# Fitting a two-helix minibinder to a bacterial methyltransferase

A tryptophan in a loop is the bulkiest residue of this site on a bacterial SAM-dependent methyltransferase. Nearby, a target helix presents lysine, glutamine, leucine and phenylalanine side chains to our 63-residue binder. All structures and binding changes here are computed predictions, with no measurement to confirm them.

Target: MSSNVYQSADSKPGFTEAEDARRSAPAALRNREPIREVLVRVLPTTGTVLEIAAGTGEHAVAFAAALPGVTWLPSDPEPGMRASIAAHAAAEGVANVAEPLDLDVSADTWPVERADALVCINLLHISPWAATQGLFAGCARILPPGAPVVVYGPFTRDGAHTSESNAKFDAQLRSKNPEWGIRDVAEVAGDAQRHGVALDEVVEMPANNLILVMRMTSDRRA

Starting binder: MSKEIVKIRKLLKELIKEIEEMREEKEENSDDGELTEEEYAEYESKIDMLRFSLGRIERNNNR

A model of the two together, with the target as the first chain:
């Protein structure tokens, strides 16, 4: 029995309410394919991939399915988000998505000792700078040399927005929280470098977003 | 931390509404009342990002 029969109340098999409750999130899935192409290219084919701030879990199940040899380890500090991640994994029948971690990126310790790669989608601009610092400090604690770190979102380049819509978005973010805002590639890379995480590649994505492909350096005593 | 998360979720909901309003305003101000595919995708991408983080499943609203 899937979760779709949870409202039957009579425990009868073959309940059709699950089919009526199904929804497509086509708008939420538009960026999934371009991101997937980069992830398949840069992530390892085995081991554990930690996802920071996995949100609803719609990306986690899609990416885990595309990399069946890895364990996809999603995380989010919000218990409702973790419940959503688990529900999506169960509904899609994706076997390689682990139980979501209660992980606050800014915490001095994470409830994971080691991973082989890290993925962070849409976090840095909707969080204080301390979250960016926490992300790379966490990478230094748990990732081995050579491990990829993949960060997706809108960014500025050399202090300039790549589109008018990004500039408007940045203004709205800052109006809600002055500690939020679209980050600059060089500033992010500079903070990463202080923690032994080097920027390898900047990939242009649809809708004026970027992927920053980064890697743990081989010398952790830099 | 849970209090901060609740506040962040409220701000995300407000942002979604504001981006939706910007999209509508852009449509109204366009020459033919329609966004190009590229313009539409840019607004939808921002809404998707915000919803991706918001945890819509716990609201249990059919959309």
């Amino acid at each position: 029995m899937s979760s779709n029969v949870y409202q039957s109340a009579d425990s009868k098999p073959g309940f059709t309410e699950a089919e009526d409750a199904r929804r497509s999130a086509p708008a939420a899935l538009r960026n999934r394919e371009p991101i997937r192409e980069v992830l398949v290219r840069v992530l390892p084919t085995t081991g554990t991939v930690l996802e920071i701030a996995a949100g609803t879990g719609e990306h986690a199940v899609a990416f885990a399915a595309a990399l069946p040899g890895v364990t996809w380890l999603p995380s989010d500090p919000e218990p409702g988000m973790r419940a959503s991640i688990a529900a999506h994994a169960a509904a899609e029948g994706v076997a390689n998505v682990a139980e979501p971690l209660d992980l606050d990126v800014s915490a001095d310790t994470w409830p994971v000792e080691r991973a082989d790669a890290l993925v962070c989608i849409n976090l840095l601009h909707i969080s204080p700078w301390a979250a960016t610092q926490g992300l790379f400090a966490g990478c230094a604690r748990i990732l081995p040399p050579g491990a990829p770190v993949v960060v997706y979102g809108p960014f500025t380049r050399d202090g300039a927005h790549t589109s008018e819509s990004n500039a408007k978005f940045d203004a709205q973010l800052r109006s809600k929280n002055p500690e939020w805002g679209i980050r600059d590639v060089a500033e992010v890379a500079g903070d990463a470098q202080r923690h032994g995480v080097a920027l390898d590649e900047v990939v242009e994505m649809p809708a004026n977003n970027l992927i920053l492909v980064m890697r743990m350096t081989s010398d952790r005593r830099a | 931390m849970s209090k901060e998360i609740v506040k962040i979720r409220k701000l995300l909901k407000e942002l979604i509404k504001e981006i939706e309003e910007m999209r509508e305003e852009k449509e109204e101000n366009s020459d033919d009342g329609e966004l190009t595919e590229e313009e539409y995708a840019e607004y939808e991408s921002k809404i998707d990002m915000l919803r991706f983080s918001l945890g819509r499943i716990e609201r249990n609203n059919n959309r």

Each mutant is built on and compared with the reference, meaning the best design so far. Mutations carry forward only when their mutant becomes the reference.

## Mutant 1

Changing glutamate 18 to histidine and phenylalanine 52 to asparagine gives a predicted looser binder than the reference. Originally, Glu18 in the binder's first helix pairs with the target's Lys176, while Phe52 in the second rests against the target's Ala54 and His59. The mutant cannot be placed reliably, so losing the charge or the ring is only a plausible explanation.

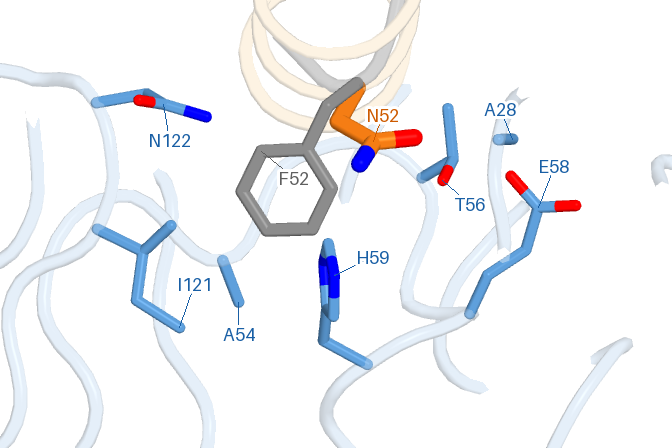
Phenylalanine 52 to asparagine, overlaid on the earlier pose near target Ala54 and His59, with the old side chain gray, the new one orange and target residues blue. These views use one predicted model apiece and draw its polar contacts as dashes; the text counts only contacts that most of the models share.

## Mutant 2

With glutamate 58 to asparagine and asparagine 62 to tryptophan, predicted binding is about as strong as in the reference. Both sit in the binder's tail. Glu58 only grazes the target's Glu78, and although the pose moves, neither replacement finds a lasting partner.

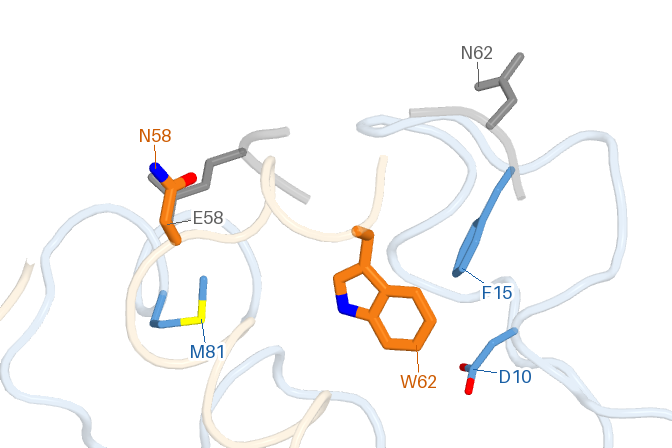
Asparagine 62 to tryptophan and glutamate 58 to asparagine near target Asp10, Phe15 and Met81, with the old binder overlaid on the new pose.

## Mutant 3

The predicted verdict on isoleucine 5 to methionine plus aspartate 48 to glutamate: an improvement, and a new reference. Binder residue 5 leans on the target's Glu78 either way. In the second helix, Asp48 lies against the target's Ala27 and Ala28, whereas the longer Glu48 reaches target Arg30 for a salt bridge. That may help, but the binder also shifts and gains contacts elsewhere.

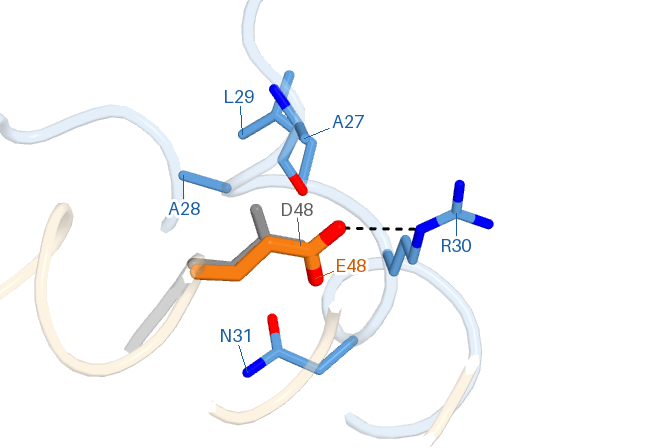
Aspartate 48 to glutamate beside target Ala27, Ala28 and Arg30.

## Mutant 4

The mutant with methionine 22 to aspartate and methionine 49 to glutamine has improved predicted binding and becomes the reference. Where binder Met22 simply packs against the target's Lys168 and Gln172, Asp22 forms a salt bridge and a hydrogen bond, respectively. Binder Gln49 keeps target Asn122, gives up Pro154 and hydrogen-bonds to His125.

Polar partners seem to suit these polar patches, though neither mutation is tested alone. The shifted pose also brings binder Ile19 onto target Phe169 and breaks Glu48's new salt bridge.

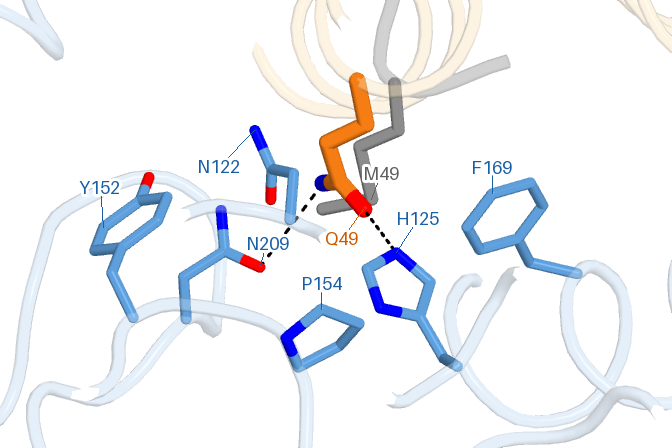
Methionine 49 to glutamine among target Asn122, His125 and Pro154.

## Mutant 5

Together, glutamate 14 to aspartate, lysine 46 to arginine, phenylalanine 52 to tyrosine and glutamate 58 to serine yield a predicted looser binder. The binder's shorter Asp14 loses the salt bridge to target Lys176, and Arg46 keeps target Ser165 and Phe169 but loses Asn166. Binder Tyr52 adds hydrogen bonds to target Glu51 and the Ala54 backbone, while Ser58 hardly engages. New hydrogen bonds evidently need not outweigh losses elsewhere.

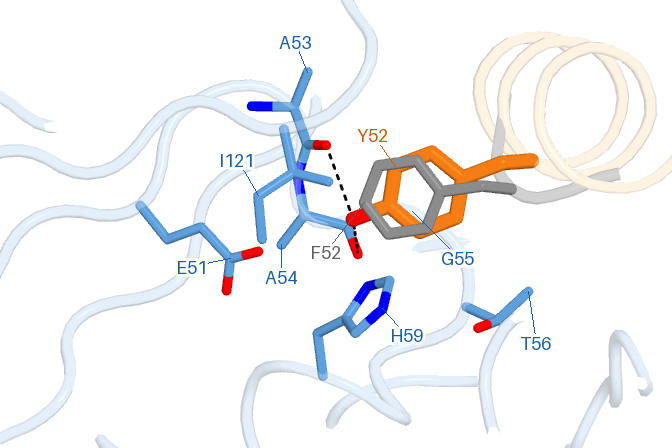
Phenylalanine 52 to tyrosine near target Glu51, Ala54 and His59.

## Mutant 6

Leucine 11 to glutamine with glutamate 58 to proline is a predicted gain for binding, so the reference moves again. Binder Leu11 just rests on the target's Lys176. Gln11 does too, but also hydrogen-bonds to that lysine's backbone and touches Trp180, which binder Leu15 now reaches as well. Pro58 in the tail merely brushes target Asp104, making the glutamine the likelier contributor.

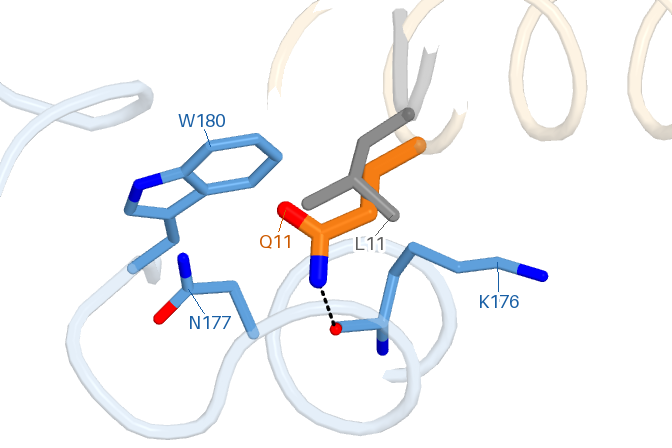
Leucine 11 to glutamine beside target Lys176, Asn177 and Trp180.

## Mutant 7

Changing leucine 15 to tyrosine and leucine 54 to glutamate produces a much looser binder in the prediction. Leu15, midway along the binder's first helix, nestles among the target's Gln172, Leu173, Lys176 and Trp180. Tyr15 loses the two hydrophobic partners, Leu173 and Trp180, and binder Ile19 and Asp22 lose contacts as the pose shifts. Binder residue 54 gives up only a faint touch on target Met81, so a poorly fitting ring is the main suspect.

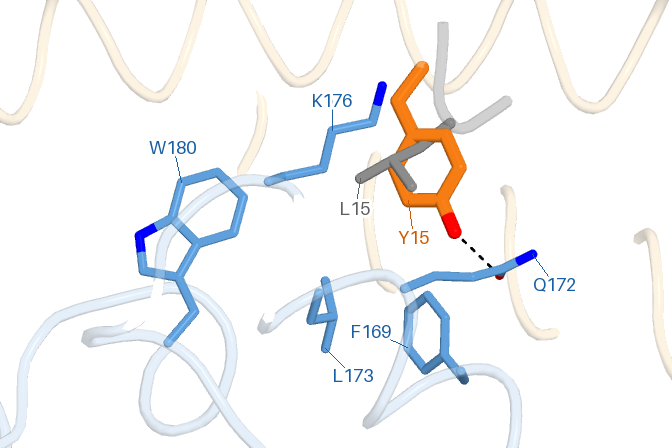
Leucine 15 to tyrosine among target Gln172, Leu173, Lys176 and Trp180.

## Mutant 8

With isoleucine 19 to leucine and asparagine 60 to serine, the modelled grip is about equal to the reference's. Either hydrophobic isomer at binder position 19 covers the target's Phe169, and tail position 60 stays unengaged.

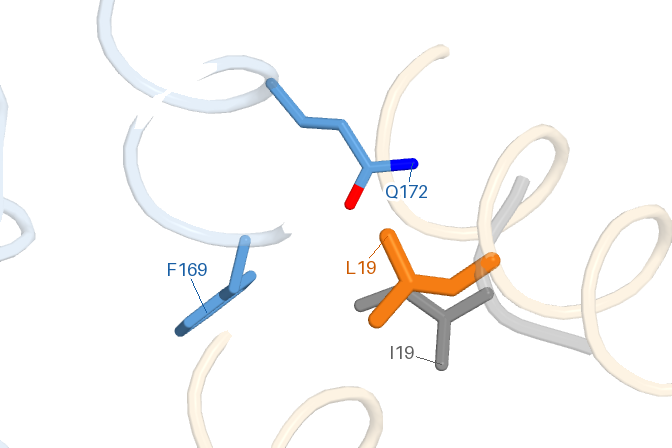
Isoleucine 19 to leucine near target Phe169 and Gln172.

## Mutant 9

Glutamate 18 to glutamine plus leucine 54 to tryptophan comes out as a neutral change in predicted binding. Binder residue 18 trades its salt bridge with target Lys176 for packing on Gln172, and the binder's large Trp54 reaches target Asp10 and Met81. Either these changes cancel or neither matters much.

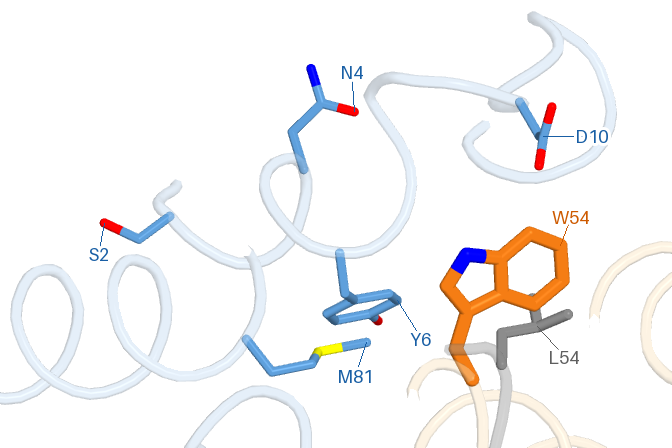
Leucine 54 to tryptophan near target Asp10 and Met81.

## Mutant 10

For lysine 17 to glutamate with glutamate 48 to aspartate, predicted binding is essentially unchanged. Binder position 17 has no steady partner with either charge. Shortening binder residue 48 reduces its packing on target Ala25, Ala27 and Ala28 to a graze of Ala27. So the extra length that arrived in mutant 3 appears dispensable in this pose.

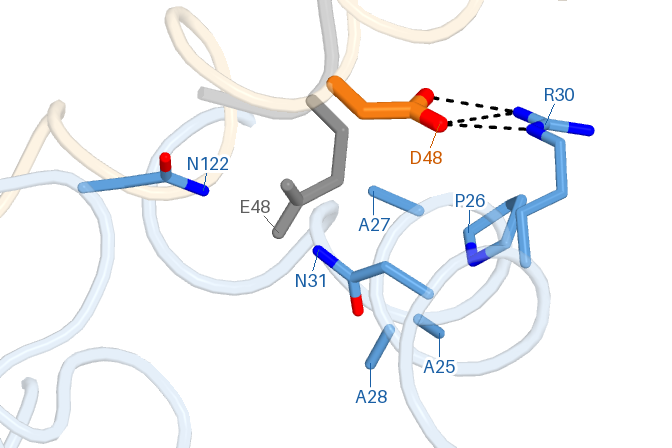
Glutamate 48 to aspartate beside target Ala25, Ala27 and Ala28.

## Mutant 11

Applying glutamine 11 to phenylalanine and glutamate 18 to proline yields a far weaker predicted binder. Binder Phe11 still lies against the target's Lys176 and Trp180 but cannot supply the backbone hydrogen bond. Pro18 loses the Lys176 salt bridge and, lacking an amide hydrogen, probably distorts the first helix. That would fit the contacts also lost by binder Ile8, Leu15 and Asp22.

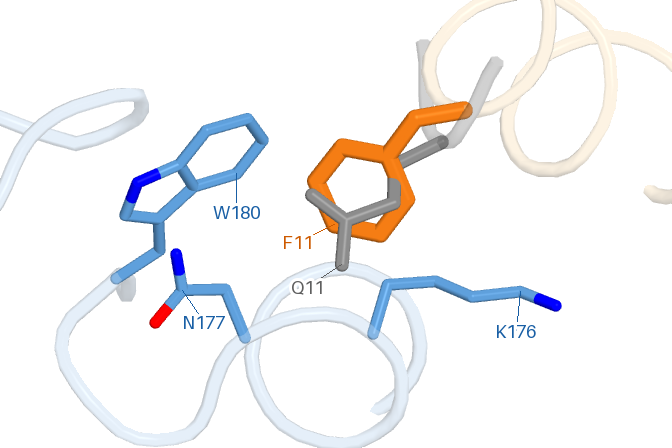
Glutamine 11 to phenylalanine beside target Lys176, Asn177 and Trp180.

## Mutant 12

Glutamate 18 to leucine, serine 53 to alanine, isoleucine 57 to valine and arginine 59 to leucine are together a predicted gain, giving a new reference. Binder Leu18 exchanges the salt bridge with target Lys176 for packing on Gln172. The binder's Ala53 eases away from target Ile126, and Val57 and Leu59 shed faint tail contacts.

In the shifted pose, binder Glu48 hydrogen-bonds to the backbone of target Ala27 and Ala28, and Glu44 meets target Pro26, though some other contacts disappear. Leucine and alanine both favor helices, which may help, but no single mutation can take the credit.

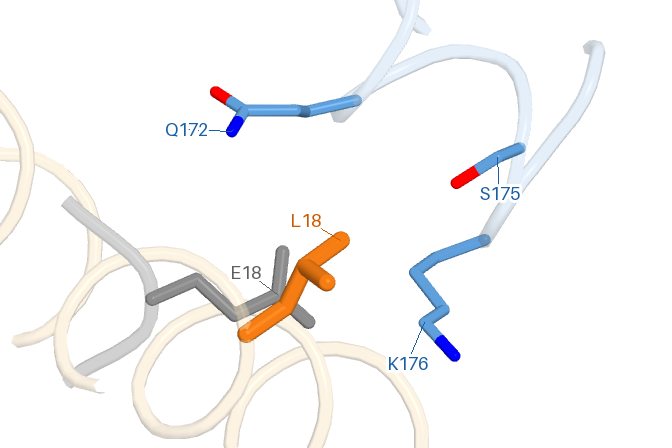
Glutamate 18 to leucine near target Gln172, Ser175 and Lys176.

## Mutant 13

Changing lysine 7 to arginine and isoleucine 19 to leucine gives about as tight a predicted binder as the reference. The binder's Arg7 only skims target Asn177. Leu19 keeps target Phe169 and adds Gln172, with no evident benefit.

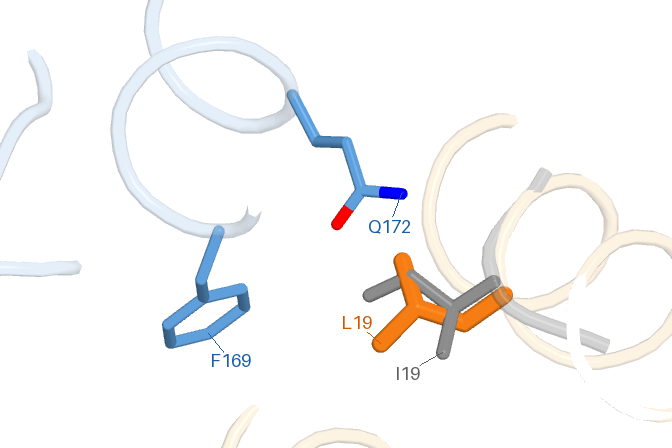
Isoleucine 19 to leucine next to target Phe169 and Gln172.

## Mutant 14

With isoleucine 19 to leucine and glutamate 42 to aspartate, computed binding stays about as strong. Leu19 behaves as before. The binder's shorter Asp42 holds its hydrogen bond to target Ser165 but loses Asn208, perhaps offset by a new bond from binder Lys46 to the Ser165 backbone.

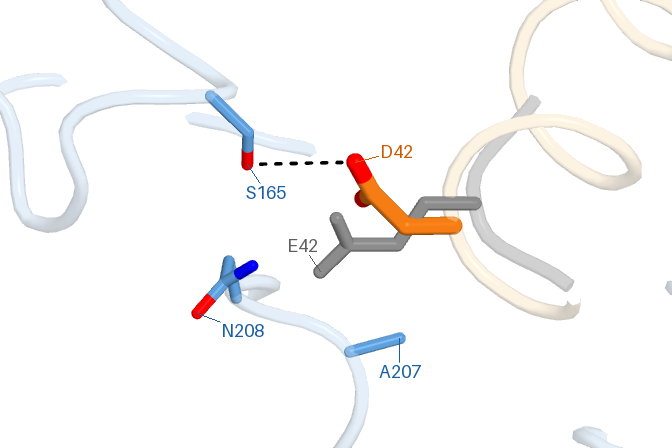
Glutamate 42 to aspartate near target Ser165, Ala207 and Asn208.

## Mutant 15

The predicted verdict on leucine 15 to isoleucine, leucine 50 to threonine, leucine 54 to alanine and arginine 56 to lysine: a major setback. In the reference, binder Leu15 sits beside target Leu173 and Trp180, Leu50 covers target Ile126, and Leu54 has no steady partner. Binder Arg56 pairs with target Asp76 and hydrogen-bonds to the target's Ala53 backbone. No dependable pose emerges, so contacts cannot assign blame, though replacing three leucines could weaken both the helices and the interface.

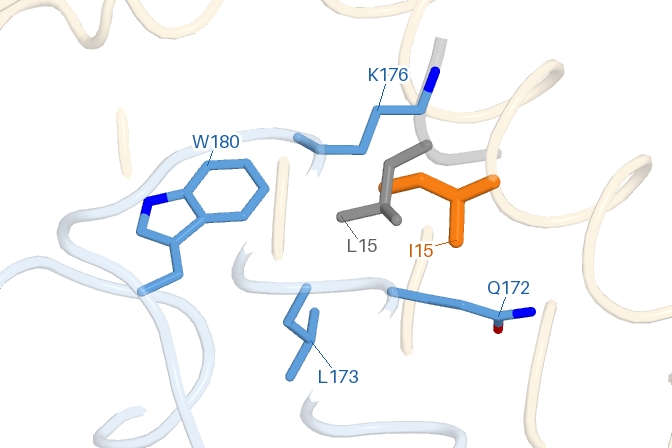
Leucine 15 to isoleucine among target Gln172, Leu173, Lys176 and Trp180.

## Mutant 16

For glutamine 11 to aspartate, tyrosine 40 to phenylalanine, glutamate 48 to lysine and leucine 59 to glutamine, predicted binding is badly impaired. Binder Asp11 loses Trp180 and the hydrogen bonds to the target's Asn177 and Lys176 backbone. Binder Lys48 stays against target Ala27 and Ala28 without bonding to their backbone. These begin a helix, where exposed amide groups generally prefer an acid to another positive charge. Binder positions 40 and 59 hardly participate, so the damage probably comes from 11, 48 or both.

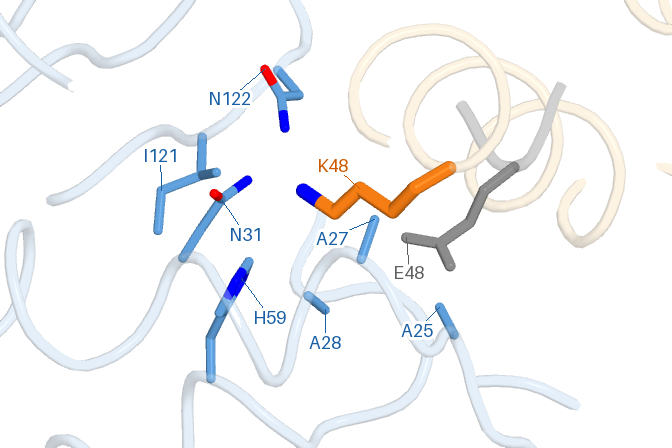
Glutamate 48 to lysine beside target Ala25, Ala27 and Ala28.

## Mutant 17

Leucine 15 to phenylalanine with lysine 46 to isoleucine is a large predicted loss for binding. Binder Phe15 picks up the target's Phe169 but loses Trp180, and binder Gln11 loses both Trp180 and its hydrogen bonds. Ile46 keeps target Phe169 but cannot hydrogen-bond to Ser165. As with tyrosine, a ring at position 15 seems to unseat the first helix, although the second mutation may contribute.

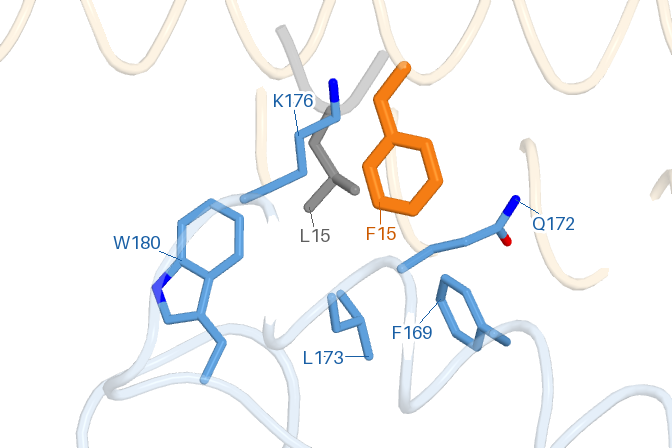
Leucine 15 to phenylalanine among target Phe169, Gln172, Leu173, Lys176 and Trp180.

## What this target wants

The best design is mutant 12, which also carries the mutations of mutants 3, 4 and 6 and is predicted to bind far better than the starting binder.

Final binder: MSKEMVKIRKQLKELIKLIEEDREEKEENSDDGELTEEEYAEYESKIEQLRFALGRVPLNNNR

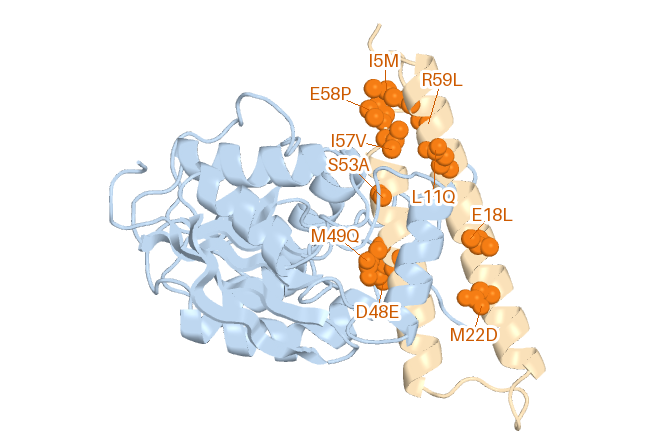
The final complex, with the target pale blue, the binder pale orange and side chains that differ from the start as orange spheres.

On the binder's first helix, the predictions favor hydrophobic packing bordered by polar partners. Ile8, Leu12 and Leu15 cover the target's Trp180, Leu18 rests on target Gln172, and isoleucine or leucine at 19 serves target Phe169. Around them, Gln11 bonds to the target's Lys176 backbone and Asn177, while Glu14 and Asp22 pair with target Lys176 and Lys168.

On the second helix, they favor an acid at 42 and lysine at 46 for target Ser165, Glu44 for target Arg30, and an acid at 48 near target Ala27 and Ala28. Binder Gln49 bonds to target His125 and Arg56 pairs with target Asp76, while Leu50 and Phe52 provide hydrophobic packing. The tail beyond offers little direct contact.

Since mutations always come in groups, the warnings are inferences. The predictions argue most strongly against replacing the binder's Leu15, and also against phenylalanine or aspartate at 11, proline at 18, lysine at 48, and replacing Lys46 or Phe52.